Interviewer: The target is a cold-shock protein from a Rhodothermales bacterium: MAVHKSVVKWFDAKKGYGFIENRDGGPDIFVHYSQIGNDKRFKTLRTGQVVEYDLEDGEKGPHAINIVPIDENDDTAEDQAD

The starting design is a nanobody: QVQLQESGGGLVQAGGSLRLSCAASGTSDNVLSEGWYRQAPGKERELVAGIVWDLFKDYADSVKGRFTISRDNAKNTVYLQMNSLKPEDTAVYYCAVIELGEPGSPDHIEYWGQGTQVTVSS

Here is the predicted structure of the unmutated complex.
Amino acid sequence: MAVHKSVVKWFDAKKGYGFIENRDGGPDIFVHYSQIGNDKRFKTLRTGQVVEYDLEDGEKGPHAINIVPIDENDDTAEDQAD
Amino acid sequence: QVQLQESGGGLVQAGGSLRLSCAASGTSDNVLSEGWYRQAPGKERELVAGIVWDLFKDYADSVKGRFTISRDNAKNTVYLQMNSLKPEDTAVYYCAVIELGEPGSPDHIEYWGQGTQVTVSS
């Protein structure tokens, strides 16, 4: 499975969208809140948050689907200040 | 340089339908969202429906199931089909386009039409 992993560049929680850094050298990857985790009621991300995702190409450029936050939803405590 | 031309407003009886159009020109490749907001007298302007990233559609809860946003890419035009209209839908409806200033930045530029009146009589 070709799952991608990178960090959220910014996410506007009021508008429900933002961008993920493209580590493969292409344009930044668009994120819409509806693609974040299947069961979350309040779907948001934070700047610098690590996410896994599938990449889809579209006419306006790449966007992410099946977005899973890793470092804030991880049951193993790494940093709890975030 | 972005110009928005709204049309389709008017007076309609409750239960009726209207279709709003917003023809855009001068938009760039950095268009992030396109959509419709409305403002009733004495109230704050609120999102009605929007298309984000030319793909995702958002609707206000109060219009879900009644309003449909769509886009004709060849005409660079966004439509709002409004069905089952209620008196509380009475407002000035504004077309809006949001463009990113920088792809990696939350900065953006908002363009607004002059508004079209929708009046729903009971």

How does it sit?

Designer: Its binding loops cover aromatic side chains on the target's strands. Counting sequentially along each chain, CDR2 residues Val52, Trp53 and Phe56 gather around target Phe30. CDR1 touches target Tyr17 and Lys60, while CDR3 reaches Trp10, Lys15 and Phe19. All structures and outcomes here are computed, not measured.

Interviewer: Does isoleucine in place of Lys57, with arginine in place of Pro106, hurt binding?

Designer: No, predicted binding is essentially unchanged. Neither residue at 57 holds a target contact. Arg106 lies against target Trp10, as proline does, and adds a hydrogen bond to the Phe11 backbone without evident benefit. The parent sequence, meaning the best so far, stays.

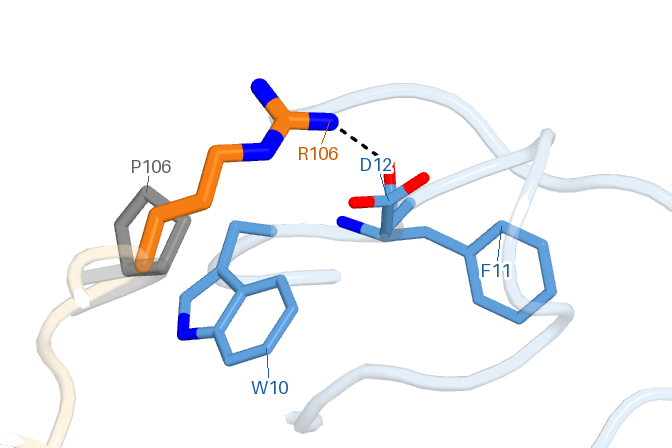
Arginine in place of Pro106 near target Trp10 and Phe11, with the old side chain gray, the new orange and target residues blue. The close-ups each come from a single predicted structure, whose polar contacts are dashed; the text goes by what most predictions agree on, which may be fewer bonds.

Interviewer: How does a variant with alanine in place of Phe56, tyrosine in place of Asp58, leucine in place of Ile98 and asparagine in place of Leu100 stack up?

Designer: Far behind the parent sequence, with no reliable placement predicted. Phe56 normally covers target Phe30, His32 and Gln35, Asp58 hydrogen-bonds to His32 and Tyr33, and Leu100 meets Trp10 and Phe19. Several supports change together, so blame cannot be assigned.

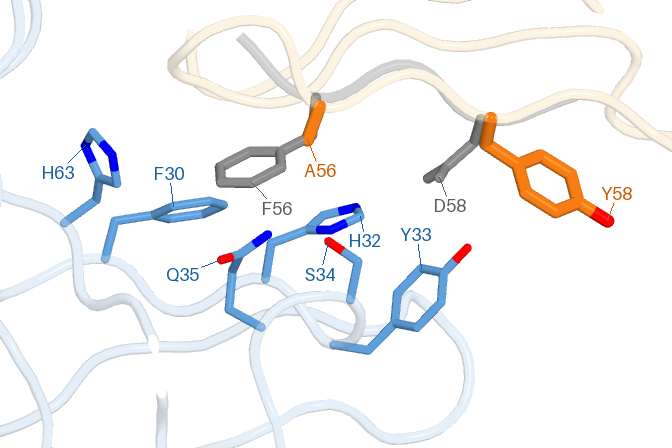
Alanine at 56 and tyrosine at 58, laid onto the earlier pose, near target Phe30, His32 and Tyr33.

Interviewer: Which way would tyrosine in place of Trp53 and leucine in place of Phe56 move binding?

Designer: Downward in the prediction, with an uncertain pose. Trp53 spans target Phe19, Phe30 and Lys60. Both replacements are smaller and may cover this aromatic surface less fully.

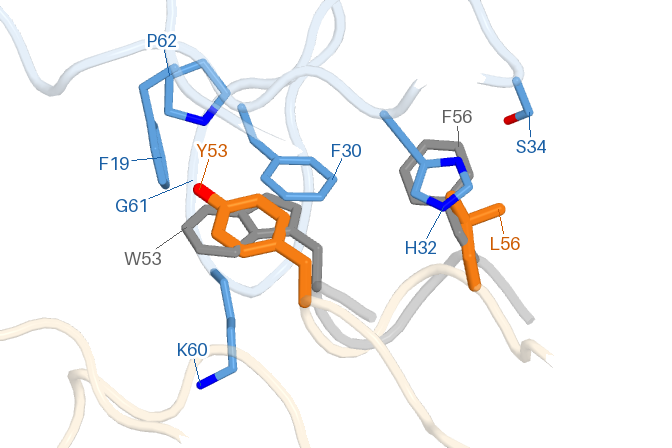
Tyrosine at 53 and leucine at 56, near target Phe19, Phe30 and His32.

Interviewer: Is binding enhanced by arginine in place of Leu32, alanine in place of Val52, serine in place of Asp54 and methionine in place of Ile98?

Designer: No, it is predicted to be greatly diminished, and no clear pose emerges. Leu32 and Val52 both rest on target Tyr17 and Phe30. Adding charge and removing bulk there could spoil a hydrophobic fit.

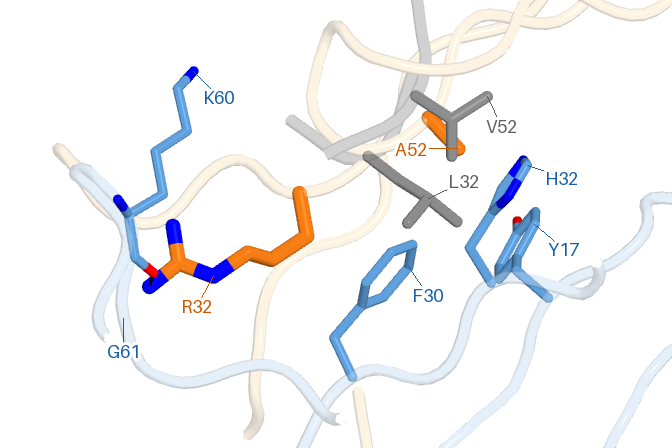
Arginine at 32 and alanine at 52, near target Tyr17 and Phe30.

Interviewer: Do glutamine in place of Asp54 and valine in place of Ile98 improve recognition?

Designer: No, modelled recognition is about the same. Gln54 still touches target Lys60 and removes a negative charge near Glu59, suggesting that repulsion costs little. Position 98 only grazes target Tyr17 either way. Neither replacement is kept.

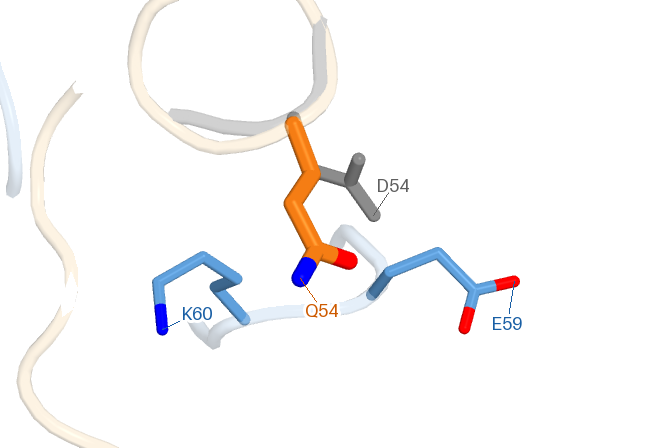
Glutamine at 54, near target Glu59 and Lys60.

Interviewer: Is the binder improved by glutamine in place of Phe56 and lysine in place of Gly104?

Designer: It appears not; predicted binding worsens and the placement becomes doubtful. Glutamine lacks the ring that lies against target Phe30, and Lys104 may bring unwelcome bulk and positive charge near target Lys9.

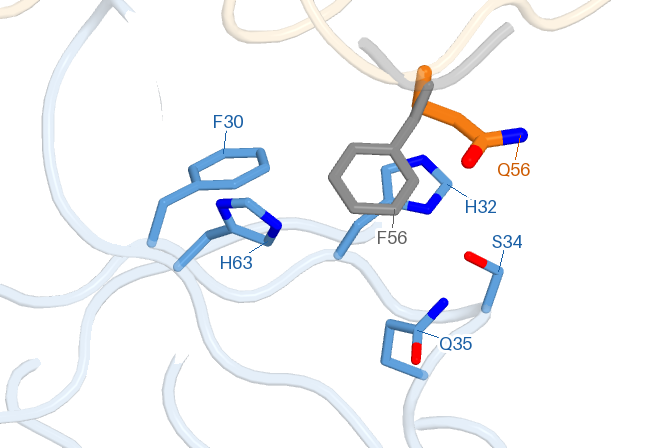
Glutamine at 56, near target Phe30, His32 and Gln35.

Interviewer: Does valine in place of Leu32, with arginine in place of Pro106, hurt binding?

Designer: No, it is predicted to help, and this becomes the parent sequence. Val32 keeps target Tyr17 and Phe30, and Arg106 keeps Trp10. Meanwhile, the binder's Gly104 backbone gains a hydrogen bond to target Lys9, and His108 engages Tyr17. Arg106 brought no gain in its earlier pairing, so the shorter valine may let the loops settle, though it is never tested alone.

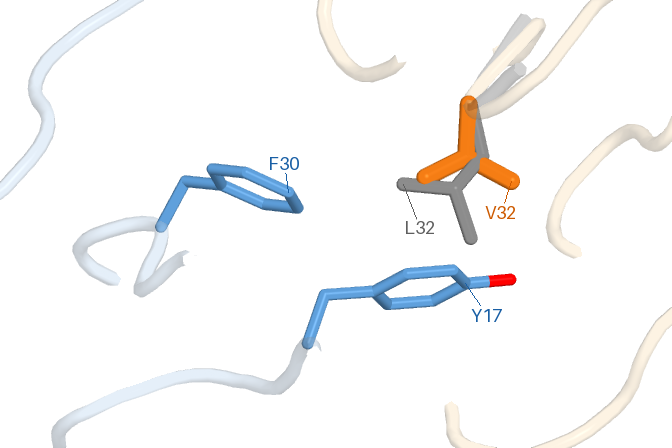
Valine at 32, near target Tyr17 and Phe30.

Interviewer: How do phenylalanine in place of Ser33, glycines in place of Asp54 and Leu55, and threonine in place of Ile109 compare?

Designer: Far behind in predicted binding, without a trustworthy pose. The glycines remove side chains that touch target Lys60 and His63, and may loosen CDR2. Positions 33 and 109 have no lasting contact to lose.

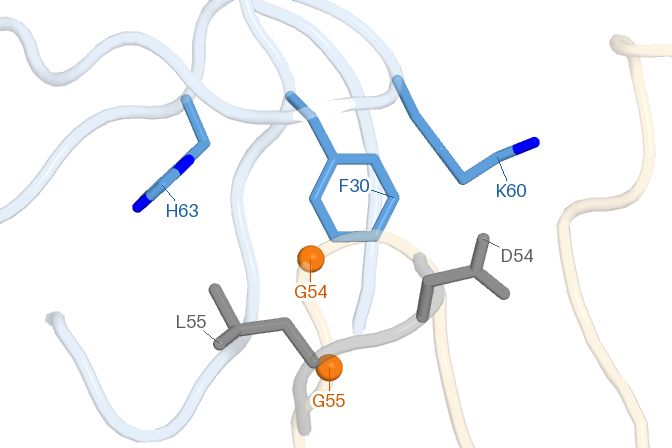
Glycines at 54 and 55, laid onto the earlier pose, near target Lys60 and His63.

Interviewer: Where would leucine in place of Ser28, phenylalanine in place of Ser33, valine in place of Pro103 and glutamate in place of His108 move binding?

Designer: Upward, by prediction, and all four enter the parent sequence. Glu108 keeps histidine's hydrogen bond to target Tyr17, and its negative charge forms a salt bridge with Lys15. Val103 reaches target Phe19, whereas proline only brushes Lys9. The binder's Asp54 now pairs with target Lys60, while Asp29 loses its backbone bond there. Leu28 and Phe33 make no steady contact. Charge pairing and added packing plausibly contribute, but no replacement is isolated.

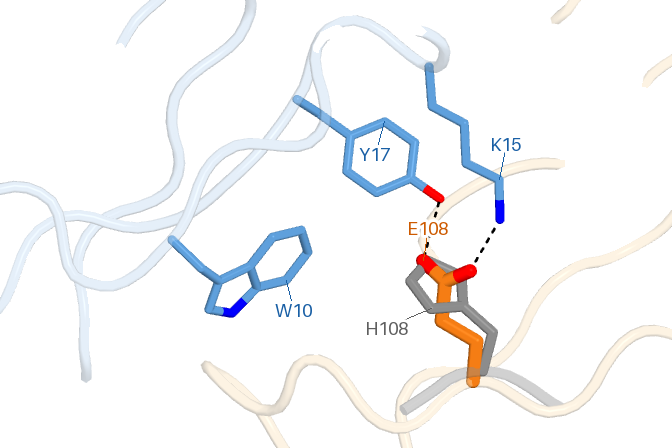
Glutamate at 108, near target Lys15 and Tyr17.

Interviewer: Is binding enhanced by serine in place of Phe56 and proline in place of Ile98?

Designer: No, the prediction drops sharply and gives no dependable pose. Serine is probably too small to cover target Phe30 and His32. Ile98 hardly meets the target, but proline could distort CDR3.

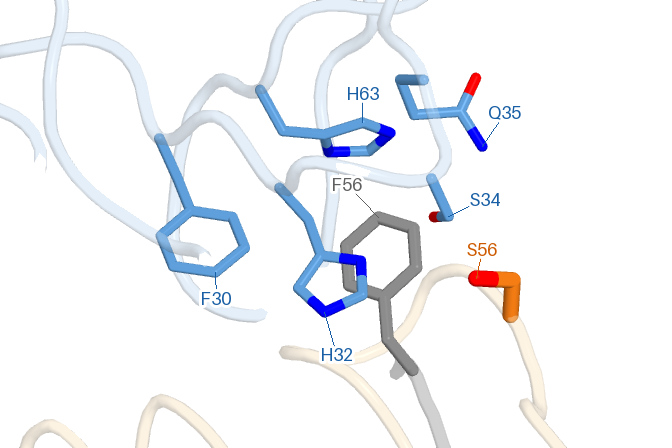
Serine at 56, near target Phe30, His32 and Gln35.

Interviewer: Do isoleucine in place of Val32 and methionine in place of Asp58 improve recognition?

Designer: No, computed recognition is much worse. Ile32 keeps target Tyr17 and Phe30 and adds Phe19, but Met58 loses the hydrogen bond to His32. That loss, or crowding at 32, may outweigh the added contact.

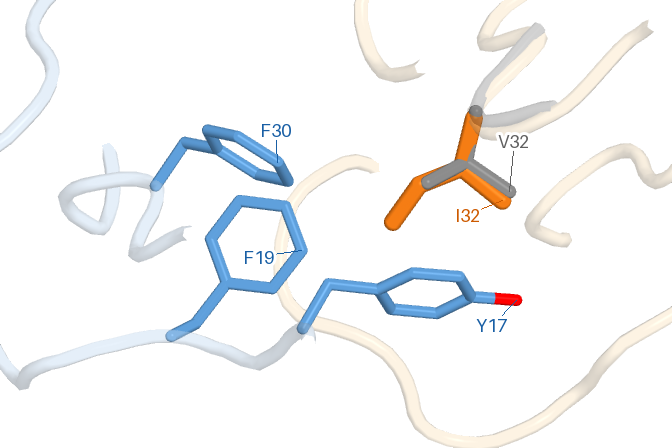
Isoleucine at 32, near target Tyr17, Phe19 and Phe30.

Interviewer: Is the binder improved by serine in place of Asp54, isoleucines in place of Leu55 and Leu100, and valine in place of Glu108?

Designer: It appears not; predicted binding falls steeply, leaving the pose unresolved. The acids that pair with target Lys60 and Lys15 both go, and isoleucine's different branching may fit poorly against His63 and Phe19.

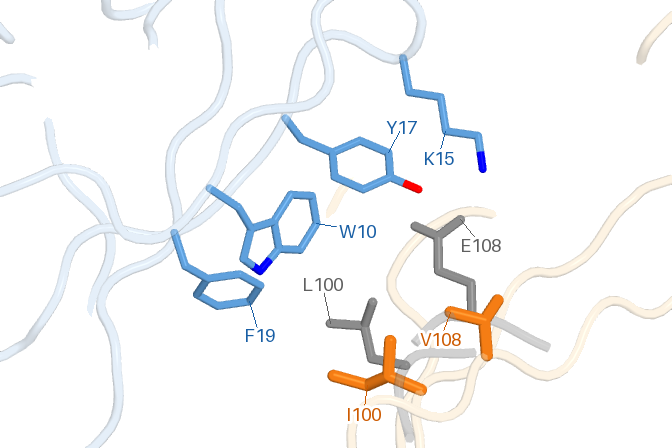
Valine at 108 and isoleucine at 100, laid onto the earlier pose, near target Lys15, Tyr17 and Phe19.

Interviewer: Do leucine in place of Phe56, arginines in place of Asp58 and Leu100, and lysine in place of Arg106 hurt binding?

Designer: Yes, badly in the prediction, with no convincing placement. Besides losing the ring at 56, the variant reverses the charge facing target His32 and puts a charge where leucine meets Phe19. Any of these could matter.

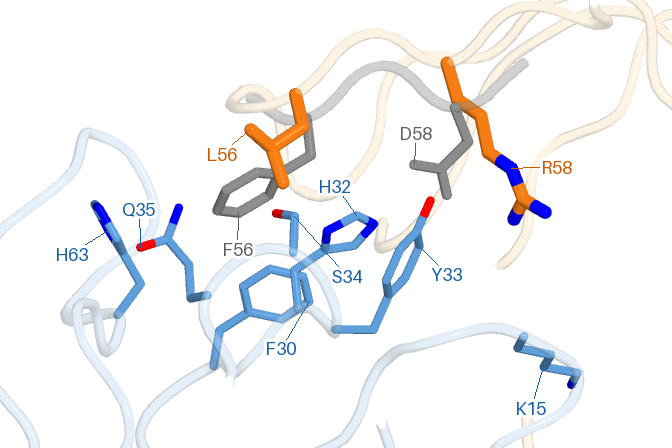
Leucine at 56 and arginine at 58, near target Phe30, His32 and Tyr33.

Interviewer: How do methionines in place of Leu55 and Phe56 stack up?

Designer: Behind the parent sequence in modelled binding. Met55 still touches target His63, but Met56 keeps only His32, losing Phe30 and Gln35. A flexible hydrophobic chain seems a poor substitute for the ring.

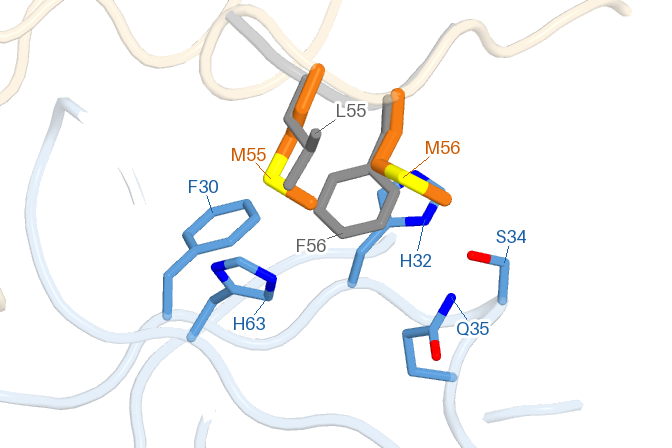
Methionines at 55 and 56, near target Phe30, His32 and His63.

Interviewer: Which way does binding go with asparagine in place of Asp58, arginine in place of Ser105, threonine in place of Glu108 and asparagine in place of Glu110?

Designer: Downward, as predicted. Asn58 retains the hydrogen bond to target His32, and position 105 still just skims Trp10. Both glutamates' salt bridges to target Lys15 disappear, along with the bond to Tyr17, which may explain the decline.

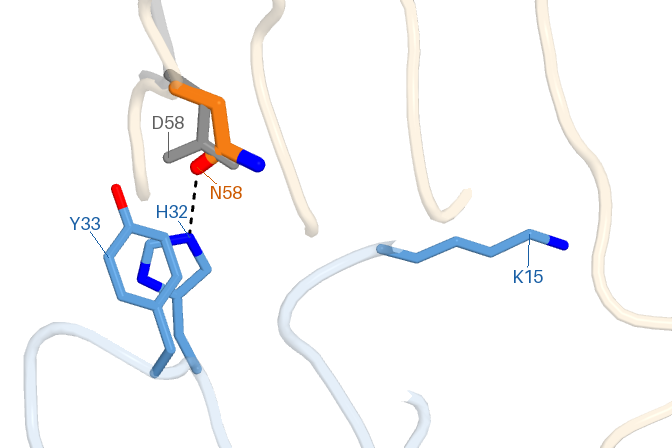
Asparagine at 58, near target His32 and Tyr33.

Interviewer: Is binding enhanced by serine in place of Val32, isoleucine in place of Leu55, valine in place of Leu100 and lysine in place of Arg106?

Designer: No, it is expected to weaken greatly. Ser32 hydrogen-bonds to target Tyr17 but loses Phe30, and the shorter Val100 no longer reaches Phe19. Ile55 and Lys106 keep their contacts, so lost hydrophobic packing is the likelier cause.

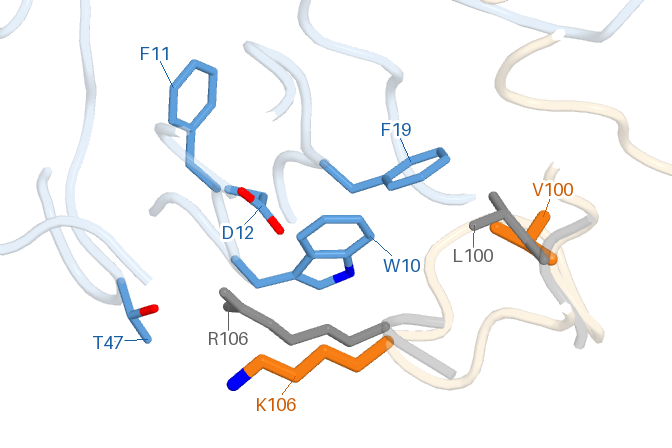
Lysine at 106 and valine at 100, near target Trp10 and Phe19.

Interviewer: Do asparagine in place of Gly104 and glycine in place of Glu108 improve recognition?

Designer: No, predicted recognition is roughly level, so the parent sequence stays. Gly108 gives up target Lys15 and Tyr17. However, Asn104 takes over the Phe19 contact from Val103, whose backbone now bonds to target Lys9, and the binder's Ile98 and Leu100 gain packing on target Lys15 and Trp10. This rearrangement may compensate, so Glu108 looks dispensable in this setting.

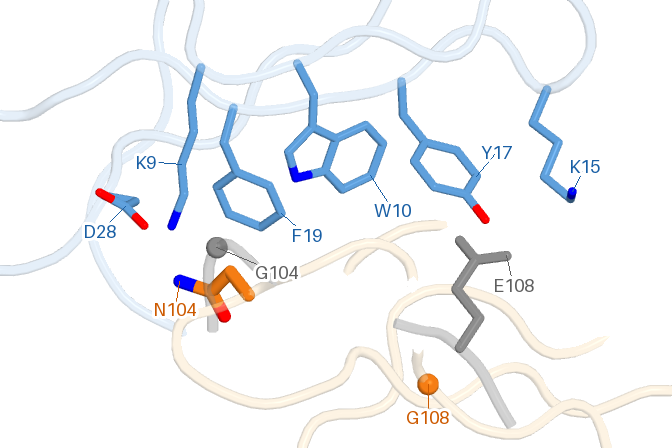
Asparagine at 104 and glycine at 108, near target Trp10, Lys15 and Phe19.

Interviewer: Which design comes out best?

Designer: The one carrying Leu28, Val32, Phe33, Val103, Arg106 and Glu108. It is predicted to bind far better than the start, with moderate confidence in its interface: QVQLQESGGGLVQAGGSLRLSCAASGTLDNVVFEGWYRQAPGKERELVAGIVWDLFKDYADSVKGRFTISRDNAKNTVYLQMNSLKPEDTAVYYCAVIELGEVGSRDEIEYWGQGTQVTVSS

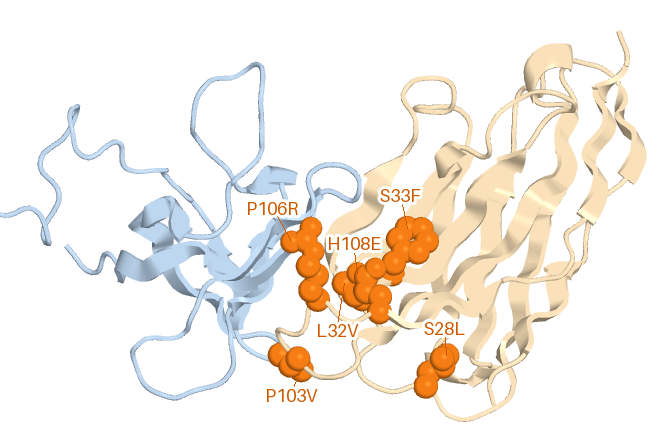
The final complex, target pale blue and binder pale orange, with side chains that differ from the start as orange spheres.

Interviewer: What does this target want from a binder?

Designer: The predictions favor hydrophobic cover for its aromatic face: binder Val32 and Val52 on target Tyr17 and Phe30, Trp53 and Phe56 around Phe30, Leu100 and Val103 on Phe19, and Leu55 on His63. Around that, they favor Arg106 against target Trp10, a hydrogen-bond partner at 58 for His32, and acids facing the lysines, at 54 for Lys60 and at 108 or 110 for Lys15.

They disfavor giving up the ring at 56, shrinking or charging the hydrophobic core, and removing several acids together. Since replacements come in groups, these preferences are inferences.